An antibody aimed at this site on the bacterial molybdopterin synthase sulfur carrier subunit has two kinds of chemistry to satisfy at once. It must cover an exposed patch of phenylalanine and isoleucine, and it must also find partners for the charged and polar groups next door, which give up water when they are buried.

The target sequence is: MTRILYFGRVAEKLGTEGALELPAEGLTVREIRRRLADQDEVAADALIRSDVRASVDQVIAGEDALARPDQEIAFFSIFSGG

The starting antibody Fv is: VH: QVQLVQSGAEVKKPGSSVKVSCKASGYIFEVSPLHWVRQAPGQGLEWIGYIMPIADHIEYNQKFKDKATITADESTNTAYMELSSLRSEDTAVYYCARYRRRDPYWGQGTLVTVSS VL: DIQMTQSPSTLSASVGDRVTITCSASSSVSWLHWYQQKPGKAPKLLIYTVSKLASGVPARFSGSGSGTEFTLTISSLQPDDFATYYCHQSSPKPWTFGQGTKVEVK

Here is the predicted structure of the unmutated complex.
């Protein structure tokens, strides 16, 4: 299992961490988001939003970016309540 | 080059407060969690909490929830930790750290001495 | 909170010795790391995720273990290795550290 980090409004809904099995060759951010969202309706609502961005090894990552199990993978909101 | 430069040593009286700064450079401040850890003289390490600046997301160790306040200023790439109601037991070196699993970077530490 | 207990607390060794430090967790952890700290300095990462060598760290350092029991090994102690070593677990929160193992000159 690969640890997935959550911040902001994503963390408010899902807690600060999630988990997903990733193949050794990795998956795209798009596919990781989809698989996390498929875990349940709360995850889908939290993750399938235009204001939810991703990072891989603490660099902003687009939907086609590859992420492997040994990298840090995060999803976060960019418009948190303030 | 990654750098975390902390403010200088402080000597404080019990009951007062202190605000320690941590200025970051050489990496993308907004998307990197920045942690605070303390070490009392001759003792081990205690985690205080972190901030994820872009998400305005802060987590605290429950032990420090009423002691520490963590903030960040993205315009100056600077994180802050304010300690309130200081006691002699709060005497420690306080570190900021940009945590990455493979290559965390630690600031030089800030000694806060609380004495009456 | 997960308590991390290191053994031994202090270890006297000579250059060239094989050094082994253990870390016990009060419950199972997967995200276990090892740090080196010298007086007046911030901790330095040696091993991340149980067994992976951090960049720039000499190959004489290695880590192993799983579940609740973990080991840091220095295969042939060098003068630069006299320091205090800490284990660290990074999930779940709060982060917790072992109490440290001081490796000193025999």
């Amino acid at each position: 299992m690969t640890r997935i980090l959550y911040f902001g409004r994503v963390a408010e809904k899902l807690g600060t961490e999630g988990a997903l099995e990733l193949p050794a060759e990795g998956l795209t951010v798009r596919e990781i988001r989809r698989r996390l969202a498929d875990q349940d309706e709360v995850a889908a609502d939290a993750l399938i939003r235009s204001d939810v961005r991703a990072s891989v090894d603490q660099v902003i990552a687009g939907e086609d970016a590859l992420a492997r199990p040994d990298q840090e993978i995060a999803f976060f909101s960019i418009f948190s309540g303030g | 080059q990654v750098q975390l430069v902390q403010s200088g040593a402080e000597v404080k009286k019990p009951g007062s407060s202190v605000k320690v700064s941590c200025k970051a450079s050489g990496y993308i401040f907004e998307v990197s969690p920045l942690h605070w850890v303390r070490q009392a003289p001759g003792q081990g390490l205690e985690w205080i909490g972190y901030i994820m600046p872009i998400a305005d997301h802060i987590e605290y160790n429950q032990k420090f929830k009423d002691k520490a306040t963590i903030t960040a200023d993205e315009s100056t790439n600077t994180a802050y930790m304010e300690l309130s109601s200081l006691r002699s037991e709060d005497t420690a070196v306080y570190y900021c750290a940009r945590y990455r699993r493979r290559d965390p970077y630690w600031g030089q530490g800030t000694l806060v001495t609380v004495s009456s | 909170d997960i308590q991390m207990t290191q053994s031994p607390s202090t270890l006297s060794a000579s250059v060239g010795d094989r050094v082994t430090i253990t870390c016990s967790a009060s419950s199972s952890v997967s995200w276990l790391h090892w740090y080196q700290q010298k007086p007046g300095k911030a901790p330095k990462l040696l091993i991340y995720t149980v067994s992976k060598l951090a960049s720039g760290v000499p190959a004489r350092f290695s880590g192993s273990g799983s579940g609740t029991e973990f080991t840091l090994t220095i295969s042939s102690l060098q003068p630069d290795d006299f320091a205090t070593y800490y284990c660290h677990q990074s999930s779940p929160k709060p982060w917790t550290f072992g109490q440290g193992t001081k490796v000193e000159v025999k």

Each change in binding reflects a model's judgment of the variant's interface, so outcomes and structures alike are computed, not measured. Antibody residues are marked HC for heavy chain or LC for light chain and numbered sequentially along each, while unmarked residues belong to the target.

At the outset, HC Pro33, HC Tyr50, HC Met52, HC Ala55 and HC His57 surround target Phe7, and HC Ile54 lies against Phe76 and Ile78. CDR-H1 and CDR-H3 meet at Gln58, with the CDR-H3 arginines reaching toward Asp57, Asp70 and Glu72. The light chain faces Arg3 and Glu17. Each trial modifies the parent, meaning the best design so far.

Trial 1 makes the swaps HC p.His57Ile/p.Tyr99Arg, and predicted binding is greatly reduced. In the parent, HC His57 rests on Phe7 and Gly8 and hydrogen-bonds to the Gly8 backbone, while the backbone of HC Tyr99 bonds to Gln58. The variant cannot be placed reliably on the target, so its contacts are unknown, and neither swap can be singled out. Both are dropped.

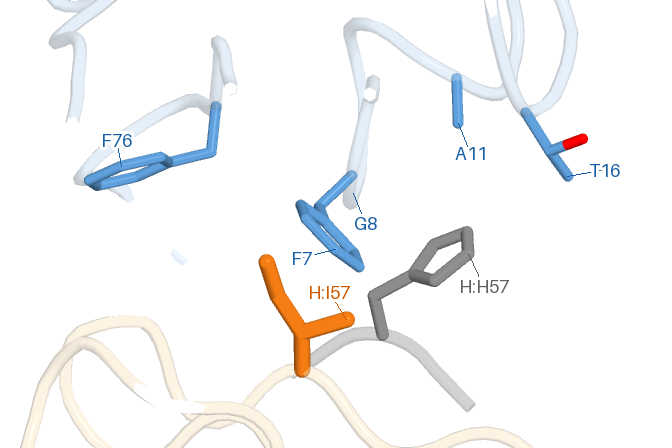
HC p.His57Ile is shown near Phe7 and Gly8, with the old side chain in gray, the new one in orange and target residues in blue. Dashes in these pictures mark polar contacts in a single prediction; the discussion ignores those that don't recur across predictions.

In trial 2, HC p.Arg100Lys is predicted to boost binding. The arginine lies against Gln58, whereas the lysine touches both Gln58 and Asp57, although HC Pro33 loses its contact with Gln58. The charge is the same, so the slimmer side chain may simply fit better beside the aspartate. This variant becomes the parent.

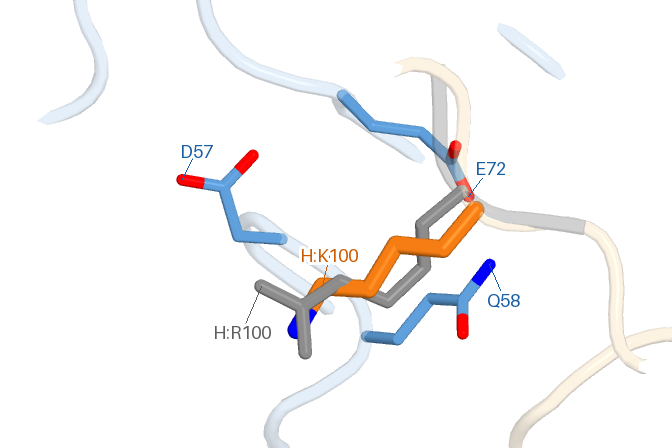
HC p.Arg100Lys is shown with target Asp57, Gln58 and Glu72.

Trial 3 introduces HC p.Ala55Tyr, and computed binding goes down sharply. The alanine's methyl group sits directly against Phe7, and with tyrosine there no dependable pose emerges. A phenol ring probably needs more room than this close approach allows, and the alanine stays.

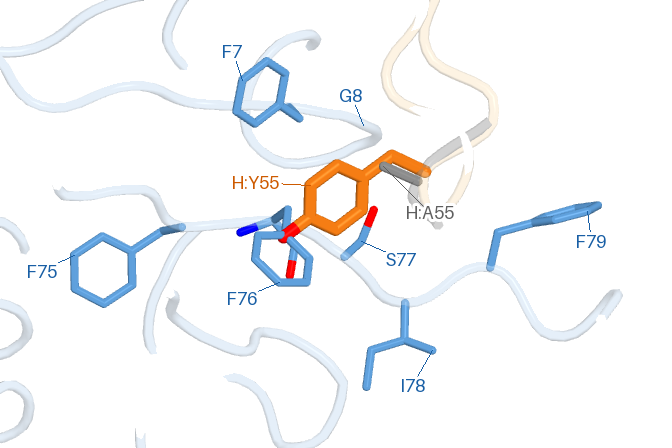
HC p.Ala55Tyr is laid onto the parent's pose, near target Phe7, Phe76, Ser77 and Phe79.

With HC p.Asp56Ile in trial 4, predicted binding is essentially unchanged. Either side chain leans on Phe79. HC Ile28 gains a contact with Val59, while HC Ile54 loses a backbone-to-backbone hydrogen bond with Phe79. Giving this phenylalanine a greasier neighbour apparently buys nothing overall, so the parent stands.

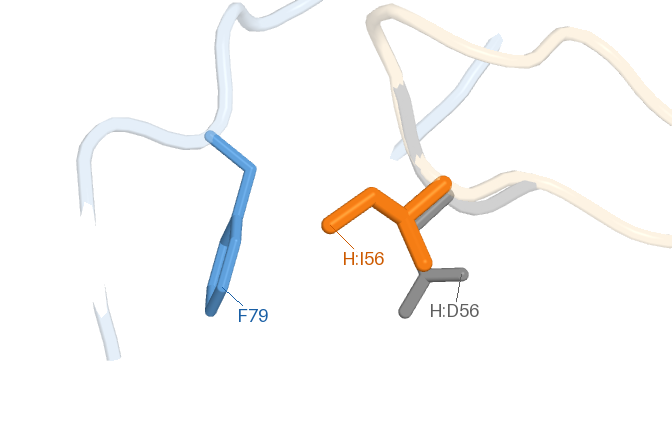
HC p.Asp56Ile is shown beside target Phe79.

Trial 5 combines HC p.Met52Asp/p.Arg102Asn, and predicted affinity decreases steeply. In the parent, HC Met52 lies across Phe7 and Phe76, and HC Arg102 forms salt bridges with Asp57 and Asp70. The variant has no trustworthy docking geometry. Either putting a carboxylate against aromatic rings or depriving the acids of their partner could be costly, and the pair is discarded.

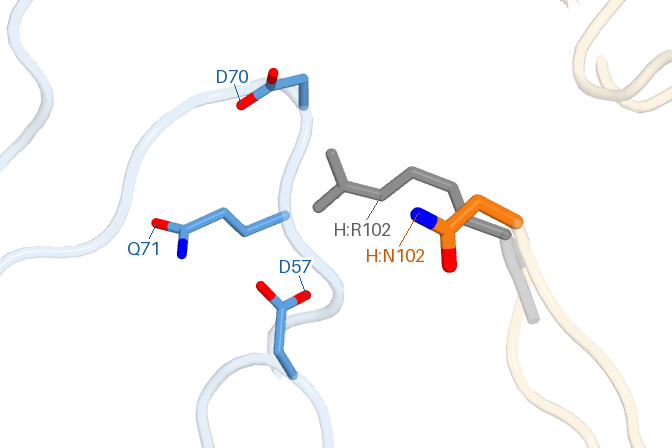
HC p.Arg102Asn is laid onto the parent's pose, with target Asp57, Asp70 and Gln71.

Trial 6, HC p.Met52Leu, is predicted to diminish binding severely. Leucine is hydrophobic too, yet replacing the methionine that touches Phe7 and Phe76 leaves the complex without a convincing arrangement. The likely issue is shape, since a flexible, unbranched chain can follow ring surfaces that a forked one cannot. Methionine is retained.

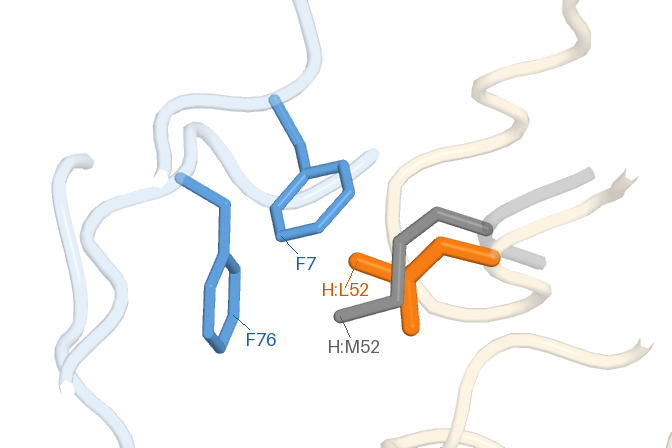
HC p.Met52Leu is shown with target Phe7 and Phe76.

For HC p.Ser32Ile/p.Arg101Lys, in trial 7, computed binding goes down by a wide margin. The parent's HC Ser32 hydrogen-bonds to Gln58, and HC Arg101 touches Asp70 and bonds to its backbone. Isoleucine has no hydroxyl to offer Gln58, but the variant's placement is too uncertain to inspect, and the lysine could share the blame. Neither is kept.

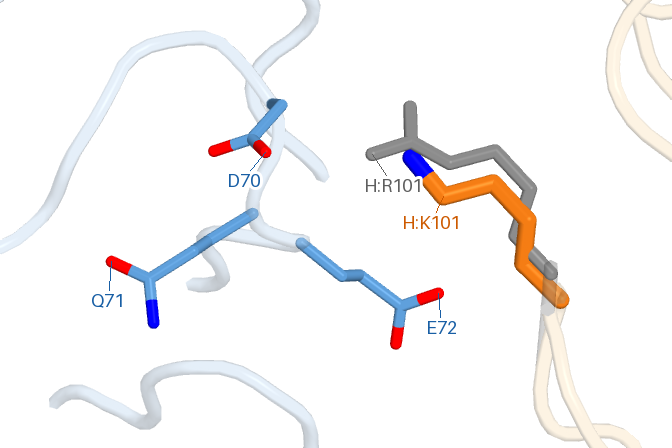
HC p.Arg101Lys is shown near target Asp70, Gln71 and Glu72.

Trial 8 brings HC p.Arg101His/LC p.Trp31Tyr, and predicted binding is improved. The histidine preserves the hydrogen bond to the Asp70 backbone and shifts its packing from Asp70 to Glu72. The tyrosine lies against Arg3 as the tryptophan does, and adds a hydrogen bond to the Arg3 backbone. Either change could account for the gain, and both pass into the parent.

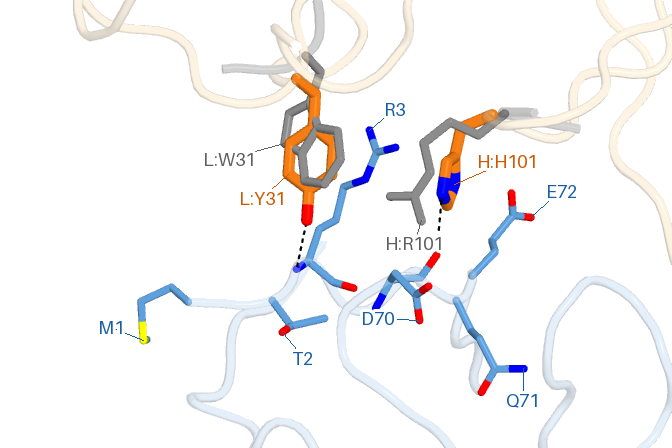
HC p.Arg101His/LC p.Trp31Tyr is shown with target Arg3, Asp70 and Glu72.

In trial 9 the swaps are HC p.Lys100Tyr/p.His101Asn, and predicted affinity decreases. The tyrosine hydrogen-bonds to Asp57 and touches Glu72, but gives up the lysine's bond to the Asp57 backbone and its contact with Gln58. The asparagine bonds to Arg3, leaving Asp70 and Glu72. Losing a positive charge among these acids may outweigh the new contacts, though the two effects cannot be separated. The parent is unaltered.

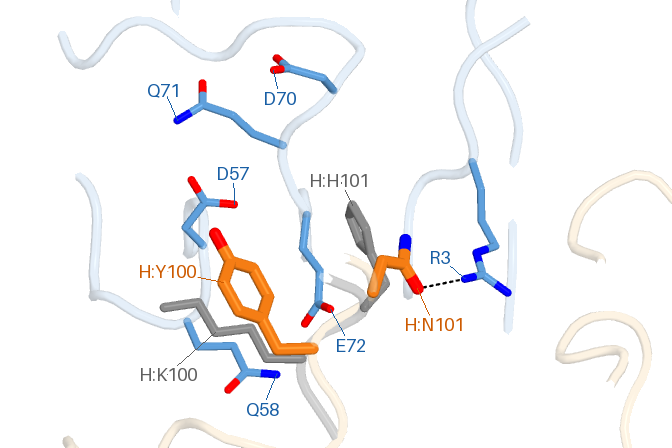
HC p.Lys100Tyr/p.His101Asn is shown among target Arg3, Asp57, Gln58, Asp70 and Glu72.

Trial 10 is LC p.Tyr31Met, which is predicted to diminish binding. Methionine still touches Arg3 but makes no hydrogen bond to its backbone. Contacts also lapse farther away: HC Glu59 with Thr16, HC His101 with Glu72, and the salt bridge from HC Arg102 to Asp57. The tyrosine, which stays, may help seat the wider interface.

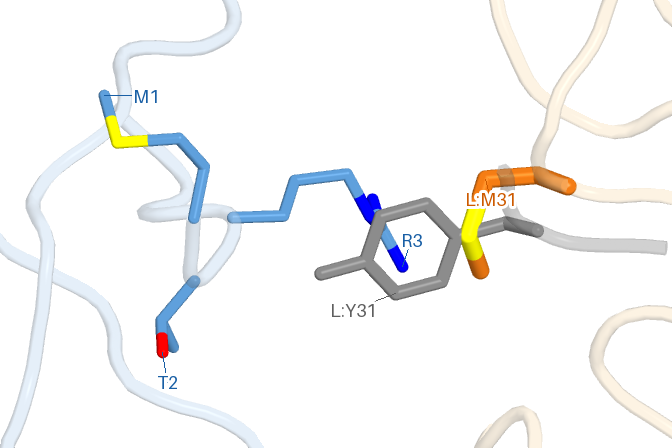
LC p.Tyr31Met is shown beside target Met1, Thr2 and Arg3.

After HC p.His57Gln in trial 11, predicted binding is strongly reduced. Glutamine keeps both the Phe7 contact and the hydrogen bond to the Gly8 backbone, but no longer packs against Gly8, and HC Glu59 parts from Thr16. These small differences hardly explain so large a drop, although the flat imidazole may supply a fit that an amide cannot. The histidine remains.

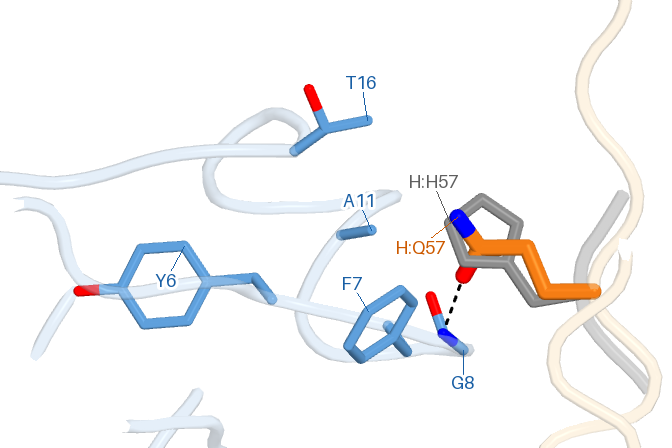
HC p.His57Gln is shown with target Phe7, Gly8 and Thr16.

Trial 12 tests HC p.Ala55Ser/p.His101Arg, and computed binding goes down. The serine holds on to Phe7 and adds a hydrogen bond to the Ser77 backbone. The restored arginine bonds to the backbone of Gln71 instead of Asp70 and comes close to Arg3, while HC Lys100 loses its bond to the Asp57 backbone. Repulsion between the arginines is plausible, but the serine is not cleared, and both swaps are set aside.

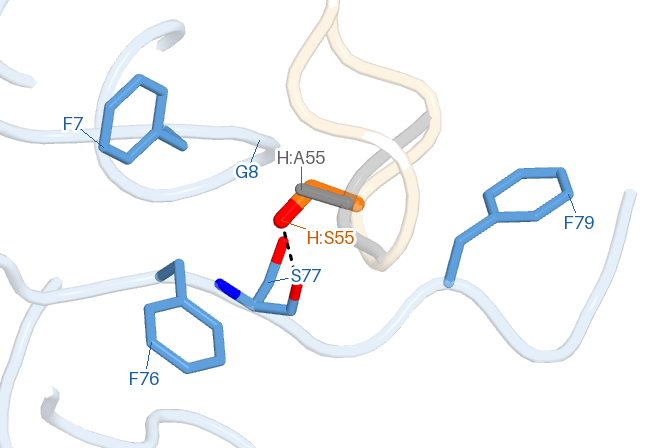
HC p.Ala55Ser is shown near target Phe7 and Ser77.

With LC p.Ser90Asp in trial 13, predicted affinity increases. The serine hydrogen-bonds to Arg3 through both backbone and side chain, and the aspartate replaces this with a salt bridge. Pairing the charge seems to be worth more than the packing lost between HC His101 and Glu72 and between LC Ser91 and Arg3. The aspartate is carried forward.

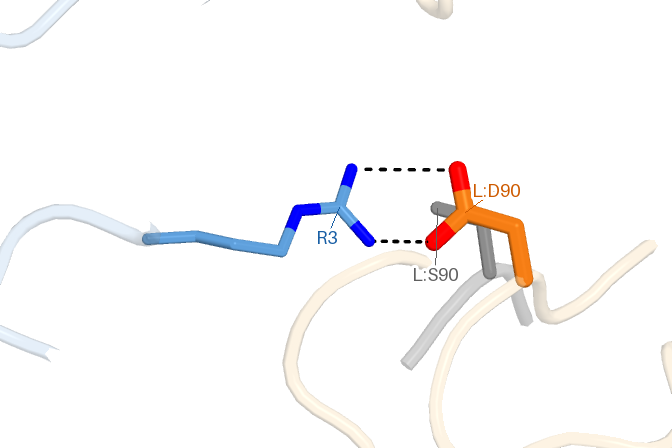
LC p.Ser90Asp is shown with target Arg3.

Trial 14, HC p.Asp56Gly, leaves computed binding about level. The aspartate rests on Phe79, which the glycine only grazes. Since isoleucine is similarly neutral here, this side chain appears to contribute little. The parent keeps its aspartate.

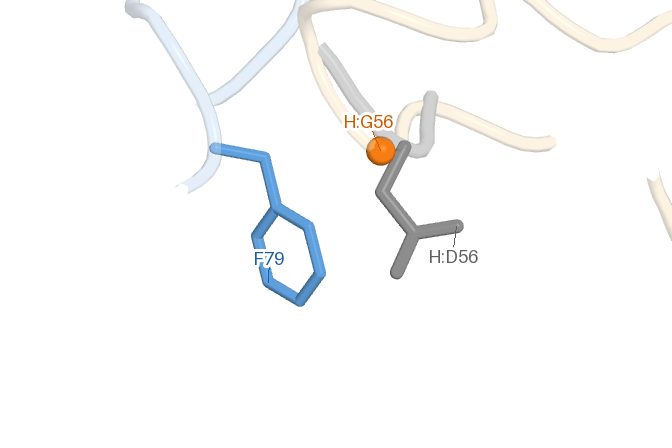
HC p.Asp56Gly is shown next to target Phe79.

In trial 15, LC p.Lys52Asn makes no appreciable difference to predicted binding. Neither residue at this CDR-L2 position engages the target consistently, which fits the result. Elsewhere, HC Arg102 gains packing against Asp70 and loses its salt bridge to Asp57. The swap is not adopted.

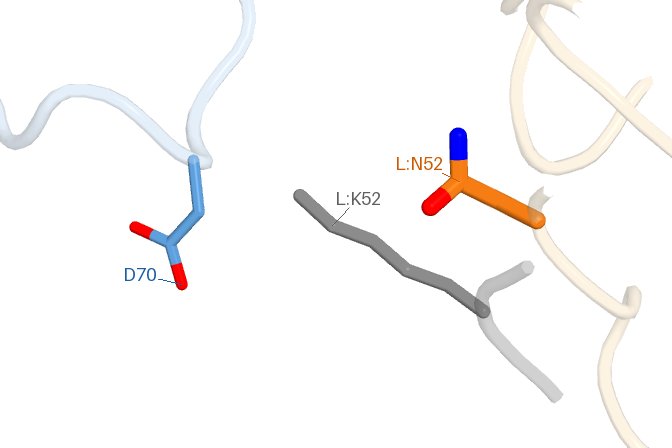
LC p.Lys52Asn is shown with target Asp70.

Trial 16 pairs HC p.Ile28Asp/LC p.Lys93Leu, and computed binding goes up. HC position 28, in CDR-H1, only brushes Gln58 with either side chain. LC position 93, in CDR-L3, exchanges a glancing contact with Glu17 for an equally faint one with Thr16. These contacts do not explain the gain or reveal which swap supplies it. Both are kept.

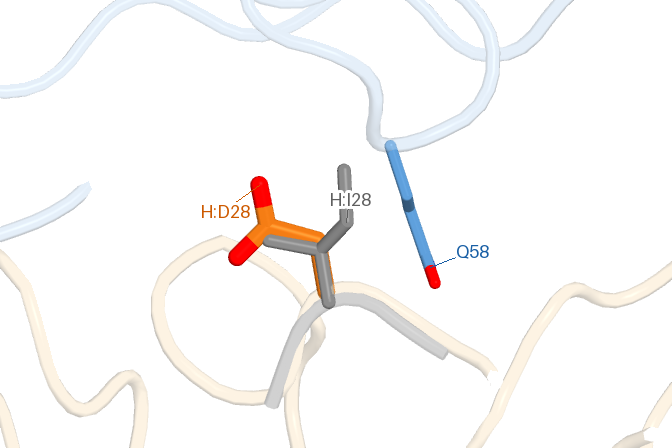
HC p.Ile28Asp is shown near target Gln58.

That variant is the best design overall, carrying HC p.Ile28Asp/p.Arg100Lys/p.Arg101His and LC p.Trp31Tyr/p.Ser90Asp/p.Lys93Leu. Its predicted binding is greatly improved over the start, and its interface is modelled with confidence.

Its sequence is: VH: QVQLVQSGAEVKKPGSSVKVSCKASGYDFEVSPLHWVRQAPGQGLEWIGYIMPIADHIEYNQKFKDKATITADESTNTAYMELSSLRSEDTAVYYCARYKHRDPYWGQGTLVTVSS VL: DIQMTQSPSTLSASVGDRVTITCSASSSVSYLHWYQQKPGKAPKLLIYTVSKLASGVPARFSGSGSGTEFTLTISSLQPDDFATYYCHQDSPLPWTFGQGTKVEVK

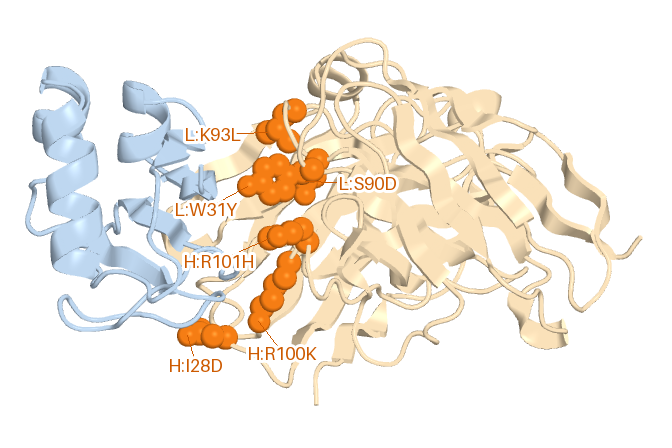
The whole final complex is shown with the target in pale blue, the antibody in pale orange and side chains that differ from the start as orange spheres.

Over the target's hydrophobic patch, the predictions favor a closely fitted CDR-H2: flexible HC Met52 across Phe7 and Phe76, small HC Ala55 against Phe7, and the ring of HC His57 at Gly8. HC Pro33, HC Tyr50 and HC Ile54 complete the cover, though none is varied here. Bulk at HC 55 is best avoided, as are even the mild-looking leucine at HC 52 and glutamine at HC 57. By contrast, HC 56 and LC 52 tolerate the replacements tried.

On the polar side, the predictions favor complementary charge and hydrogen bonds to exposed backbone. Target Arg3 is best served by an acid at LC 90 and a tyrosine at LC 31, while Gln58 is held by HC Ser32 and the backbone of HC Tyr99. The acidic region suits a lysine at HC 100, reaching the Asp57 backbone, and an arginine at HC 102, pairing with Asp70. Variants that remove either charge, or bring an arginine at HC 101 close to Arg3, have lower predicted affinity, although each also carries a second swap. Positive charge appears to belong beside the target's aspartates and away from its arginine.